# Nanobody variants against 4a-hydroxytetrahydrobiopterin dehydratase

Target, 4a-hydroxytetrahydrobiopterin dehydratase from Pseudomonadota: MNVAKLPDGWESRGKPPTLFRRFVFGRYNETRDFLDALAALTDEAGLHPQNINFASTYVNITLDANDSGELGEAELSLATRINQLYLKKSD

Starting nanobody, numbered sequentially rather than by an antibody scheme: EVQLVESGGGLVQPGRSLTLSCAASGFTVSTFIMGWYRQAPGKQRELVAAIYSRFIFYADSVKGRFTISRDNAKNSIYLQMNSLRPEDTALYYCAATDFDRAKMYWGQGTQVTVSS

A model of the two together, with the target as the first chain:
């Protein structure tokens, strides 16, 4: 099995493993825009994070292991796509 | 003018249930992040539950026991609190995030006391 590199900013936690990343925003409308985009992305992907902890300036996302108890290509791909929703600051 | 009015608090025995209500005016609850916060004596105010779009969050301490819901027709949110414990004793606040004005609004709070 190849060792998979975690998407930037995500950490693996627990057994079975989960992916976690905290996203922070300087303005409330950035948080809203991210949540709106996240809803559209997860609907299109058909894969919904098990836990989304959110408030006015942050979104914390946890992706659970798949049915095999592993972080598979679907979970890693979703994490990468979620990063793209956030990538626009100072670019 | 944005207003949030909480109701439904009270004194209940452990293991019982309460439903908190928050009636909103001056905005549409579906367009804001809506949340329930609580503050116990000597502790910081903490987020208990939040709802926005199809997203719902619960603090670990209440997951499985509390349910947040939104009724757009009544422009209200609710917190159904089941299996109440003494540790749930707190002043409960309804909060709303106004993205356009970059401001959070708070109700005055409703007291929940869980005691034998």
């Amino acid at each position: 099995m190849n060792v998979a590199k975690l998407p930037d900013g995500w950490e693996s936690r627990g057994k079975p493993p989960t992916l976690f990343r905290r996203f922070v925003f300087g303005r409330y409308n950035e948080t809203r825009d991210f949540l709106d985009a996240l809803a559209a992305l997860t609907d299109e992907a058909g894969l919904h994070p098990q836990n989304i902890n959110f408030a006015s300036t942050y979104v914390n996302i946890t992706l659970d292991a798949n049915d095999s108890g592993e972080l598979g290509e679907a979970e890693l791909s979703l994490a990468t796509r979620i990063n793209q929703l956030y990538l626009k600051k100072s670019d | 003018e944005v207003q949030l009015v909480e109701s439904g608090g009270g004194l209940v025995q452990p293991g019982r249930s309460l439903t908190l209500s928050c009636a909103a005016s001056g905005f549409t609850v579906s367009t804001f992040i809506m949340g329930w916060y609580r503050q116990a004596p000597g502790k910081q105010r903490e987020l208990v539950a939040a709802i926005y779009s199809r997203f719902i969050f619960y603090a670990d301490s209440v997951k499985g026991r509390f349910t947040i819901s939104r009724d757009n027709a009544k422009n209200s949110i609710y917190l159904q609190m089941n299996s109440l414990r003494p540790e749930d004793t707190a002043l409960y606040y309804c909060a709303a995030t106004d993205f356009d004005r970059a401001k959070m609004y708070w109700g005055q709070g409703t007291q929940v006391t869980v005691s034998s």

All structures and binding effects described here were computed, not measured.

## Tyrosine 52 to aspartate and phenylalanine 57 to serine

The first variant replaced two aromatic residues in the binder's CDR2 loop. Tyr52 lay against target Arg32, Leu35, Asp36 and Phe54, hydrogen-bonding to Asp36, while Phe57 covered target Ile52, Asn53 and Phe54. Predicted binding was greatly reduced, and no reliable complex emerged. Lost aromatic surface and repulsion from Asp36 may both have contributed.

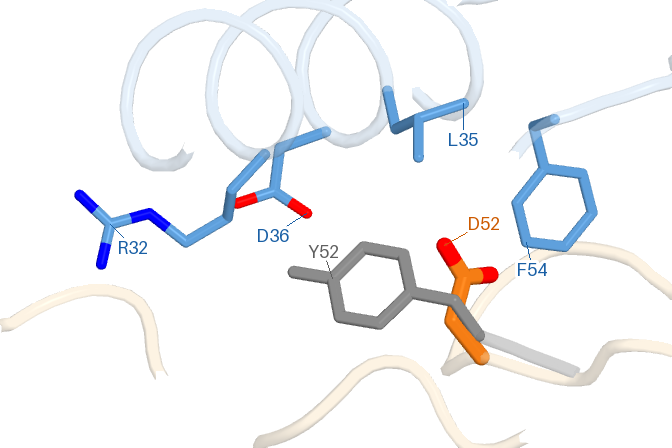
Tyrosine 52 to aspartate, overlaid on the parent's pose, with the old side chain gray, the new one orange and target Arg32, Leu35, Asp36 and Phe54 blue. Throughout, dashed lines are the polar contacts of just the one model drawn; some don't hold up in repeat predictions, and the text doesn't count them.

## Methionine 104 to tryptophan

In the binder's CDR3 loop, Met104, which rested on target Tyr28, became tryptophan. The calculation disfavored this mutation and left the binder's placement uncertain. A rigid indole perhaps fitted less easily than flexible methionine.

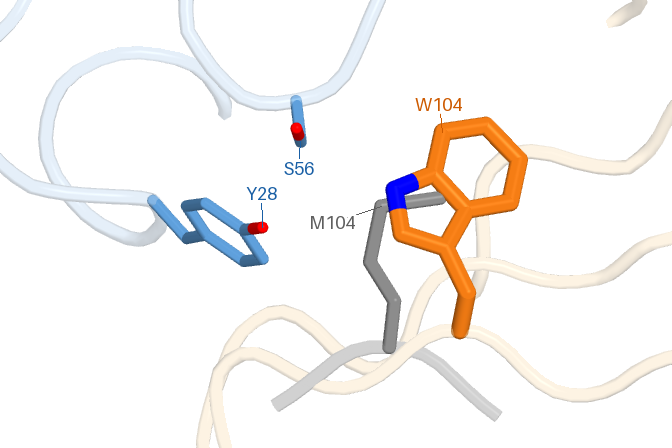
Methionine 104 to tryptophan, with target Tyr28 and Ser56.

## Tyrosine 52 to tryptophan

Binder Tyr52, the hydrogen-bond partner of target Asp36, was enlarged to tryptophan. Predicted binding was sharply reduced, with no dependable pose. Aromatic character alone seemed insufficient, suggesting that tyrosine's size or hydroxyl mattered.

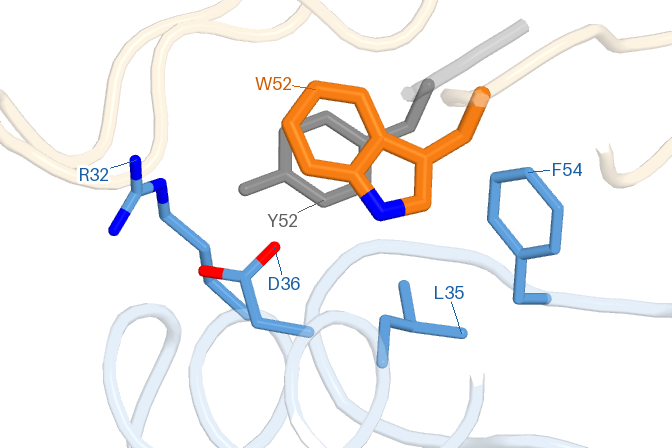
Tyrosine 52 to tryptophan, with target Arg32, Leu35, Asp36 and Phe54.

## Serine 53 to tyrosine

Tyrosine replaced binder Ser53, which only grazed target Ala39. The variant was disfavored by the calculation. Its contacts could not be assigned, but a bulky ring may have crowded the loop.

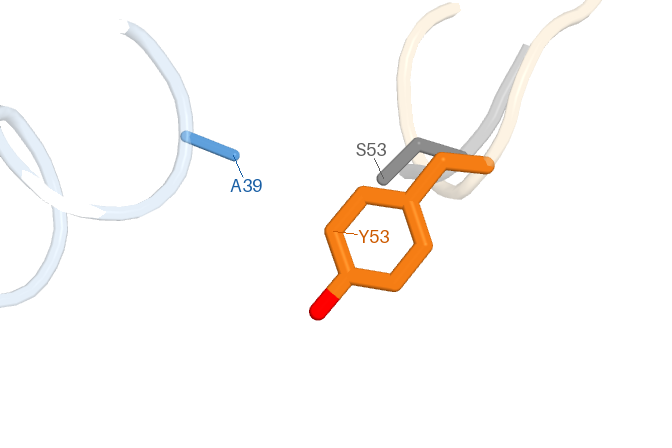
Serine 53 to tyrosine, beside target Ala39.

## Alanine 50 to methionine and methionine 104 to serine

This variant lengthened binder Ala50, which touched target Phe54, and shortened binder Met104, which touched target Tyr28. Predicted binding was reduced. No trustworthy structure resulted, and possible crowding at the first site could not be separated from lost packing at the second.

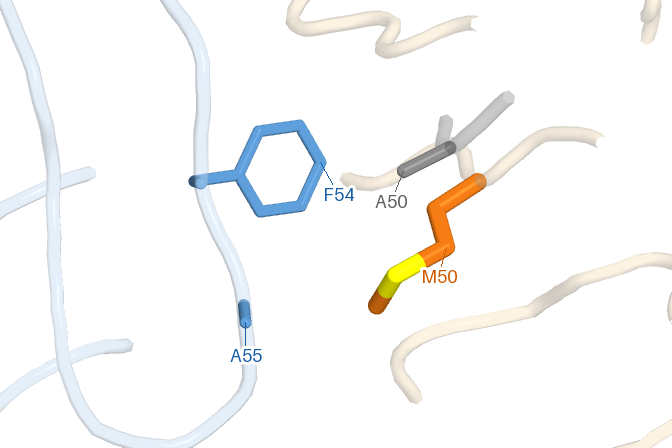
Alanine 50 to methionine, with target Phe54 and Ala55.

## Arginine 54 to leucine

Binder Arg54 formed a salt bridge with target Asp43, lay against Ala39 and hydrogen-bonded to its backbone. With leucine in its place, predicted binding was reduced and the pose was unresolved. Leucine presumably gave up these polar interactions without compensation in this background.

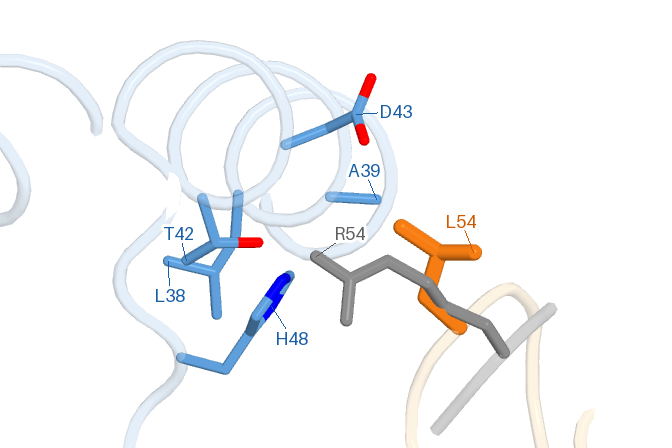
Arginine 54 to leucine, near target Ala39, Thr42 and Asp43.

## Alanine 50 to aspartate

Aspartate replaced binder Ala50, whose methyl group met target Phe54. The calculation strongly disfavored the change and settled on no clear arrangement. Burying a carboxylate against a nonpolar ring was probably costly.

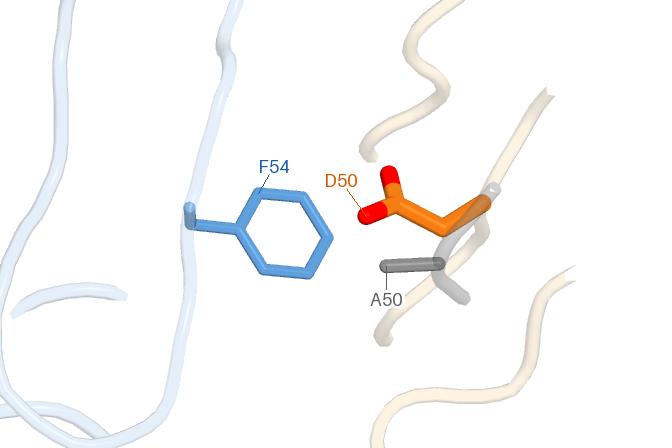
Alanine 50 to aspartate, beside target Phe54.

## Arginine 54 to lysine and phenylalanine 57 to tyrosine

Conservative mutations were made at binder Arg54, paired with target Asp43, and binder Phe57, on the target strand from Ile52 to Phe54. Predicted binding was essentially unchanged, and neither was kept. Lys54 retained the salt bridge and hydrogen-bonded to target Thr42 and His48 instead of the Ala39 backbone, while Tyr57 lost target Ile52. Gains and losses may have cancelled.

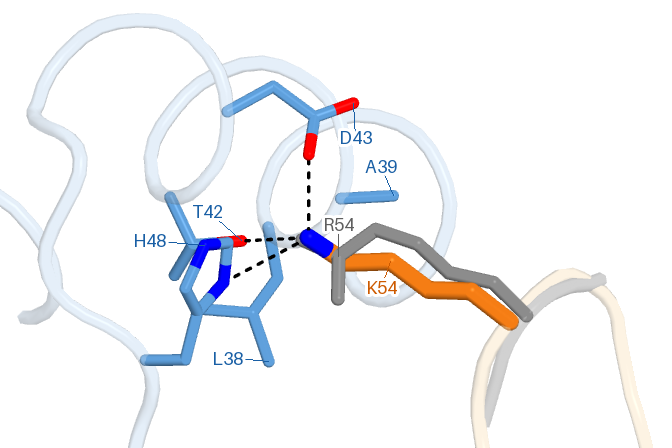
Arginine 54 to lysine, with target Ala39, Thr42, Asp43 and His48.

## Phenylalanine 55 to leucine

Binder Phe55, seated among target Leu35, Leu38, Ala39, Ile52 and Phe54, became leucine. The calculation showed no clear preference, so the parent sequence stood. Leucine lost Leu38 and Ile52 but apparently covered enough of this hydrophobic patch. Elsewhere, binder Arg54 gained packing against target Asp43, and binder Ala102 replaced Met104 against target Tyr28.

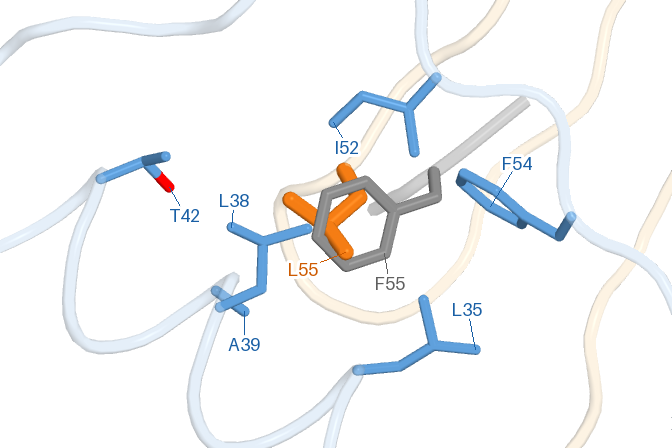
Phenylalanine 55 to leucine, among target Leu35, Leu38, Ala39, Ile52 and Phe54.

## Alanine 102 to glutamate

Glutamate replaced binder Ala102, which only brushed target Tyr28. Predicted binding was greatly improved, and this variant became the parent sequence. Glu102 packed against target Arg27 and Tyr28, forming a salt bridge with the former and a hydrogen bond to the latter's backbone. Binder Ile33 also reached target Ala55, while binder Met104 left Tyr28. The likely benefit was a carboxylate with enough reach to meet both a positive charge and a backbone donor.

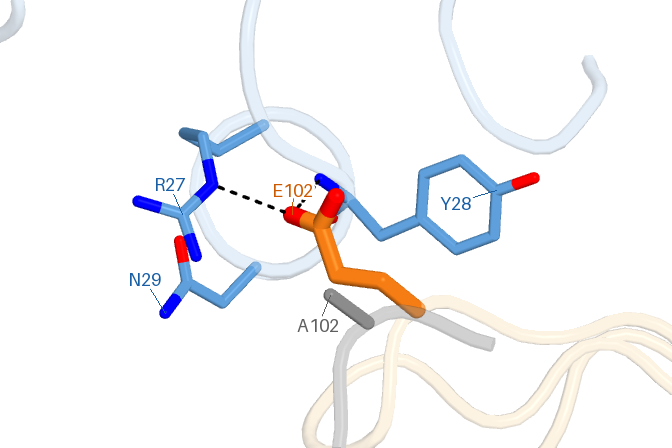
Alanine 102 to glutamate, with target Arg27, Tyr28 and Asn29.

## Arginine 54 to asparagine and phenylalanine 55 to tyrosine

In the new parent sequence, Arg54 paired with target Asp43 and Phe55 filled the hydrophobic patch. Mutating both was strongly disfavored by the calculation. Asn54 made no persistent contact, whereas Tyr55 kept the ring's packing and hydrogen-bonded to the target's Ala39 backbone. Binder Met104 gained target Tyr28 and Ser56. The lost salt bridge or the cost of burying a hydroxyl could have been responsible.

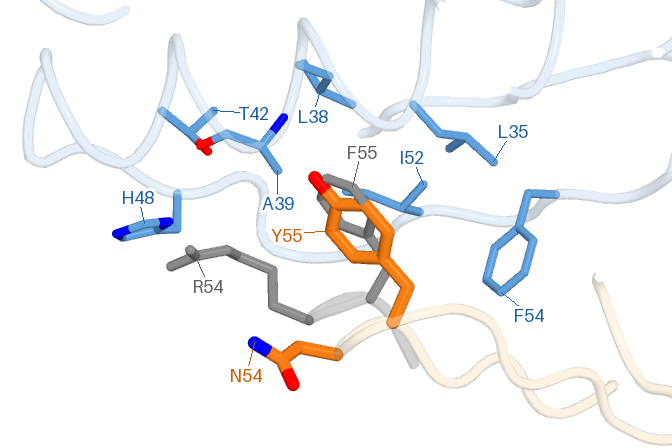
Arginine 54 to asparagine and phenylalanine 55 to tyrosine, near target Leu35, Leu38, Ala39 and Phe54.

## Phenylalanine 99 to methionine

Binder Phe99, which lay against target Tyr28 and Arg32, became methionine. Predicted binding was markedly reduced. Methionine kept both partners and added target Asn29; binder Tyr52 gained target Arg32, and binder Ile33 lost target Ala55. These contacts hardly explained so large an effect, though the flat ring may have fitted more closely.

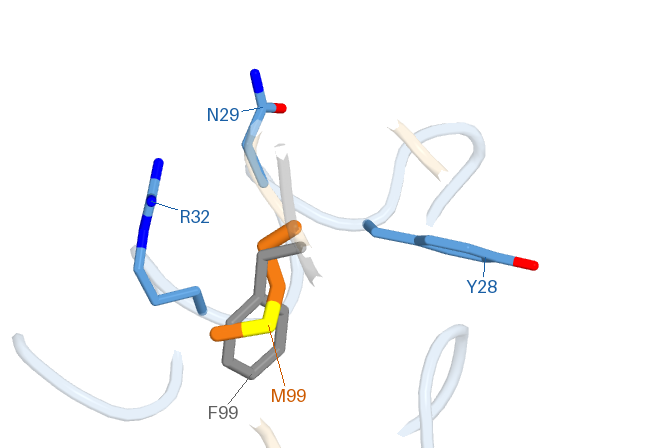
Phenylalanine 99 to methionine, with target Tyr28, Asn29 and Arg32.

## Isoleucine 56 to proline

Proline replaced binder Ile56, which made only glancing contact with target Ile52 and Phe54. The calculation heavily disfavored it. Contacts remained marginal and offered no explanation. Proline restricts the backbone and removes an amide hydrogen, so it may have strained the segment carrying binder Phe55 and Phe57.

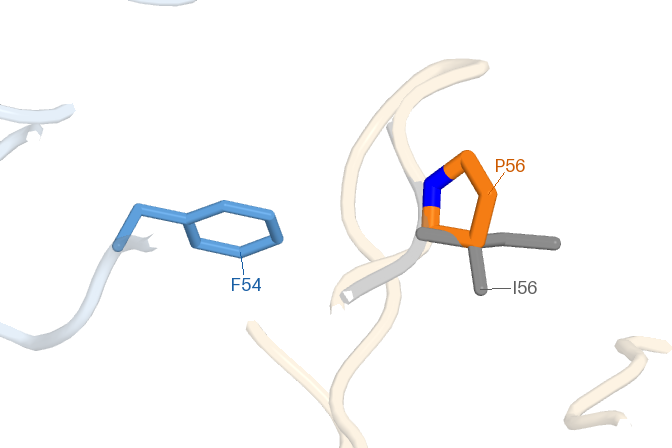
Isoleucine 56 to proline, near target Phe54.

## Arginine 54 to lysine

Binder Arg54, salt-bridged to target Asp43, became lysine, this time alone. Predicted binding was improved, and the mutation joined Glu102 in the parent sequence. Lys54 kept the bridge, packed against target Ala39, and hydrogen-bonded to its backbone and to target Thr42 and His48. Its compact ammonium group probably suited this polar cluster. Earlier, the accompanying Tyr57 or the different background may have masked that advantage.

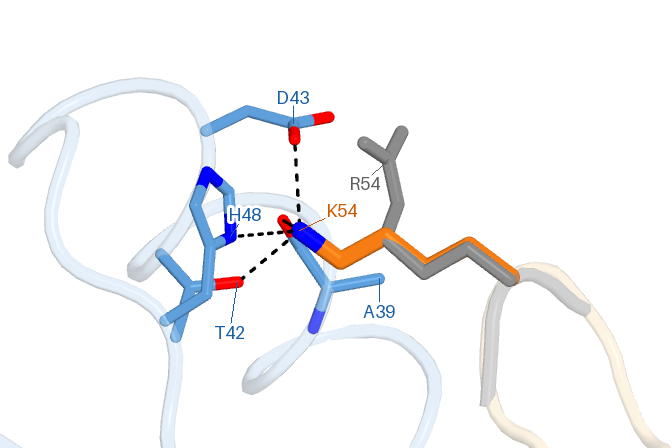
Arginine 54 to lysine, among target Ala39, Thr42, Asp43 and His48.

## Lysine 54 to isoleucine and phenylalanine 57 to glutamine

This variant changed binder Lys54, with its polar network around target Asp43, and binder Phe57, on target Ile52, Asn53 and Phe54. The calculation favored the pair, and both entered the parent sequence. Ile54 touched only target Ala39. Gln57 kept Asn53 and Phe54 and hydrogen-bonded to the latter's backbone, while binder Thr97 lost target Ser56. The new bond to the strand may have outweighed the lost network, but neither mutation was tested alone.

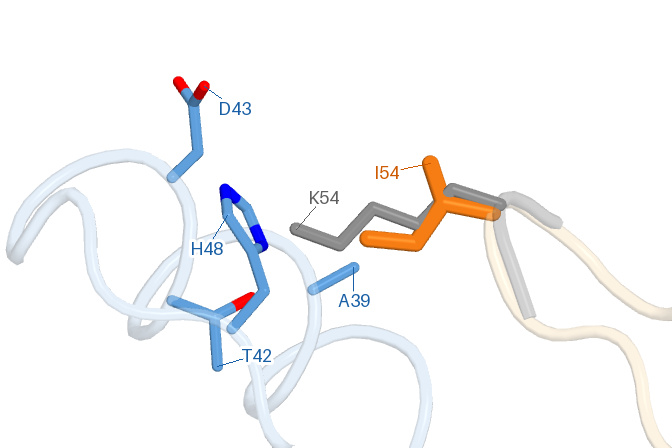
Lysine 54 to isoleucine, with target Ala39, Thr42, Asp43 and His48.

## Phenylalanine 99 to tyrosine

A hydroxyl was added to binder Phe99, still against target Tyr28 and Arg32. Predicted binding was greatly reduced. Tyr99 added target Asn29 and binder Tyr52 gained Arg32, but binder Ile33 lost target Ala55 and binder Glu102 lost its hydrogen bond to the Tyr28 backbone. Accommodating the hydroxyl may have shifted CDR3.

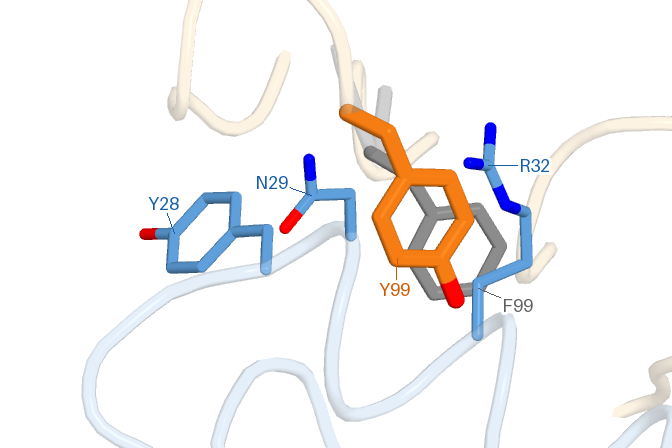
Phenylalanine 99 to tyrosine, with target Tyr28, Asn29 and Arg32.

## Phenylalanine 55 to leucine and glutamine 57 to tyrosine

Binder Phe55, in the hydrophobic patch, was mutated together with Gln57, bonded to the target's Phe54 backbone. The combination was strongly disfavored by the calculation. Leu55 lost target Leu38 and Ile52, and Tyr57 spread from target Asn51 to Phe54 without the hydrogen bond. Binder Ile33 and Thr97 gained target Leu35 and Ser56, respectively. Because Leu55 had been tolerated earlier, the lost bond was a plausible cause, although leucine might have cost more here.

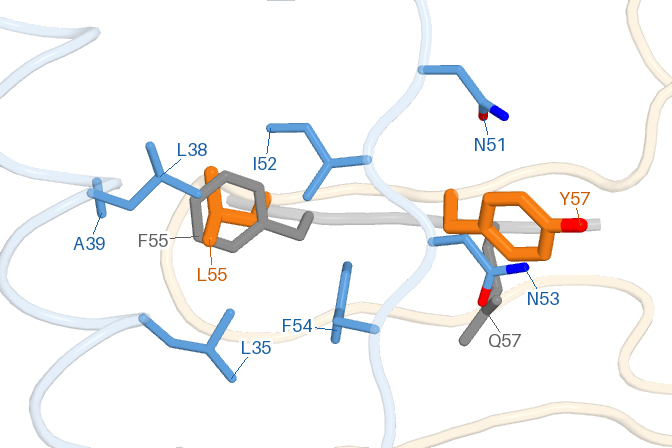
Phenylalanine 55 to leucine and glutamine 57 to tyrosine, with target Leu35, Leu38, Ala39 and Asn51 through Phe54.

## Isoleucine 54 to threonine

Threonine replaced binder Ile54, which rested on target Ala39. Predicted binding was about unchanged, and the parent sequence was retained. Thr54 scarcely reached Ala39, suggesting that this contact contributed little with Gln57 present.

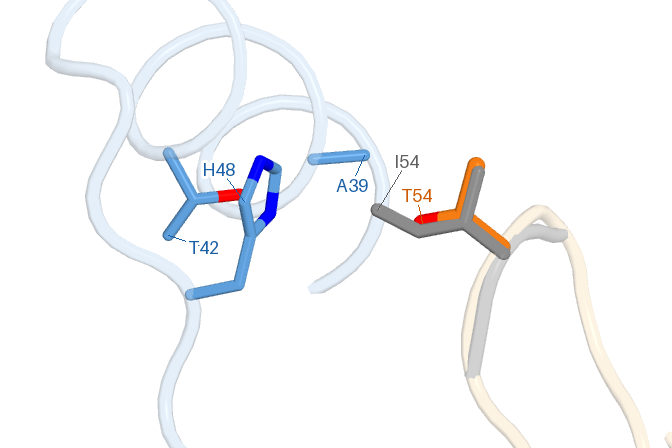
Isoleucine 54 to threonine, near target Ala39, Thr42 and His48.

## What the target wants from a binder

The best design combined arginine 54 to isoleucine, phenylalanine 57 to glutamine and alanine 102 to glutamate. Its interface was modelled with confidence, and predicted binding was greatly improved over the start.

Final sequence: EVQLVESGGGLVQPGRSLTLSCAASGFTVSTFIMGWYRQAPGKQRELVAAIYSIFIQYADSVKGRFTISRDNAKNSIYLQMNSLRPEDTALYYCAATDFDREKMYWGQGTQVTVSS

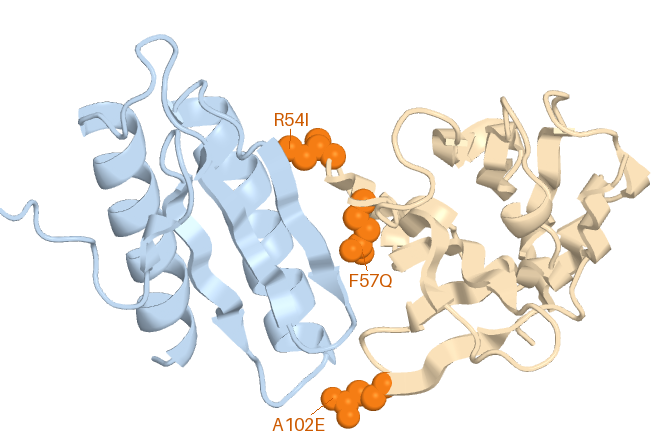
The final complex, with the target pale blue, the binder pale orange and the side chains that differ from the start as orange spheres.

In CDR2, the predictions favored a small nonpolar residue at 50 against target Phe54, tyrosine at 52 bonded to target Asp36, and a hydrophobic side chain such as phenylalanine at 55. Glutamine at 57, reaching the target's strand backbone, was favored together with isoleucine at 54, where threonine served about equally. With Phe57 and Glu102 in the binder, lysine was preferred to arginine at 54. In CDR3, the predictions favored phenylalanine at 99 against target Tyr28 and Arg32, and glutamate at 102 paired with target Arg27.

The calculations argued against aspartate at binder position 50, proline at 56, bulky aromatics at 53 or 104, leucine at 54 in the starting background, and the tested replacements of Tyr52 and Phe99, even conservative ones.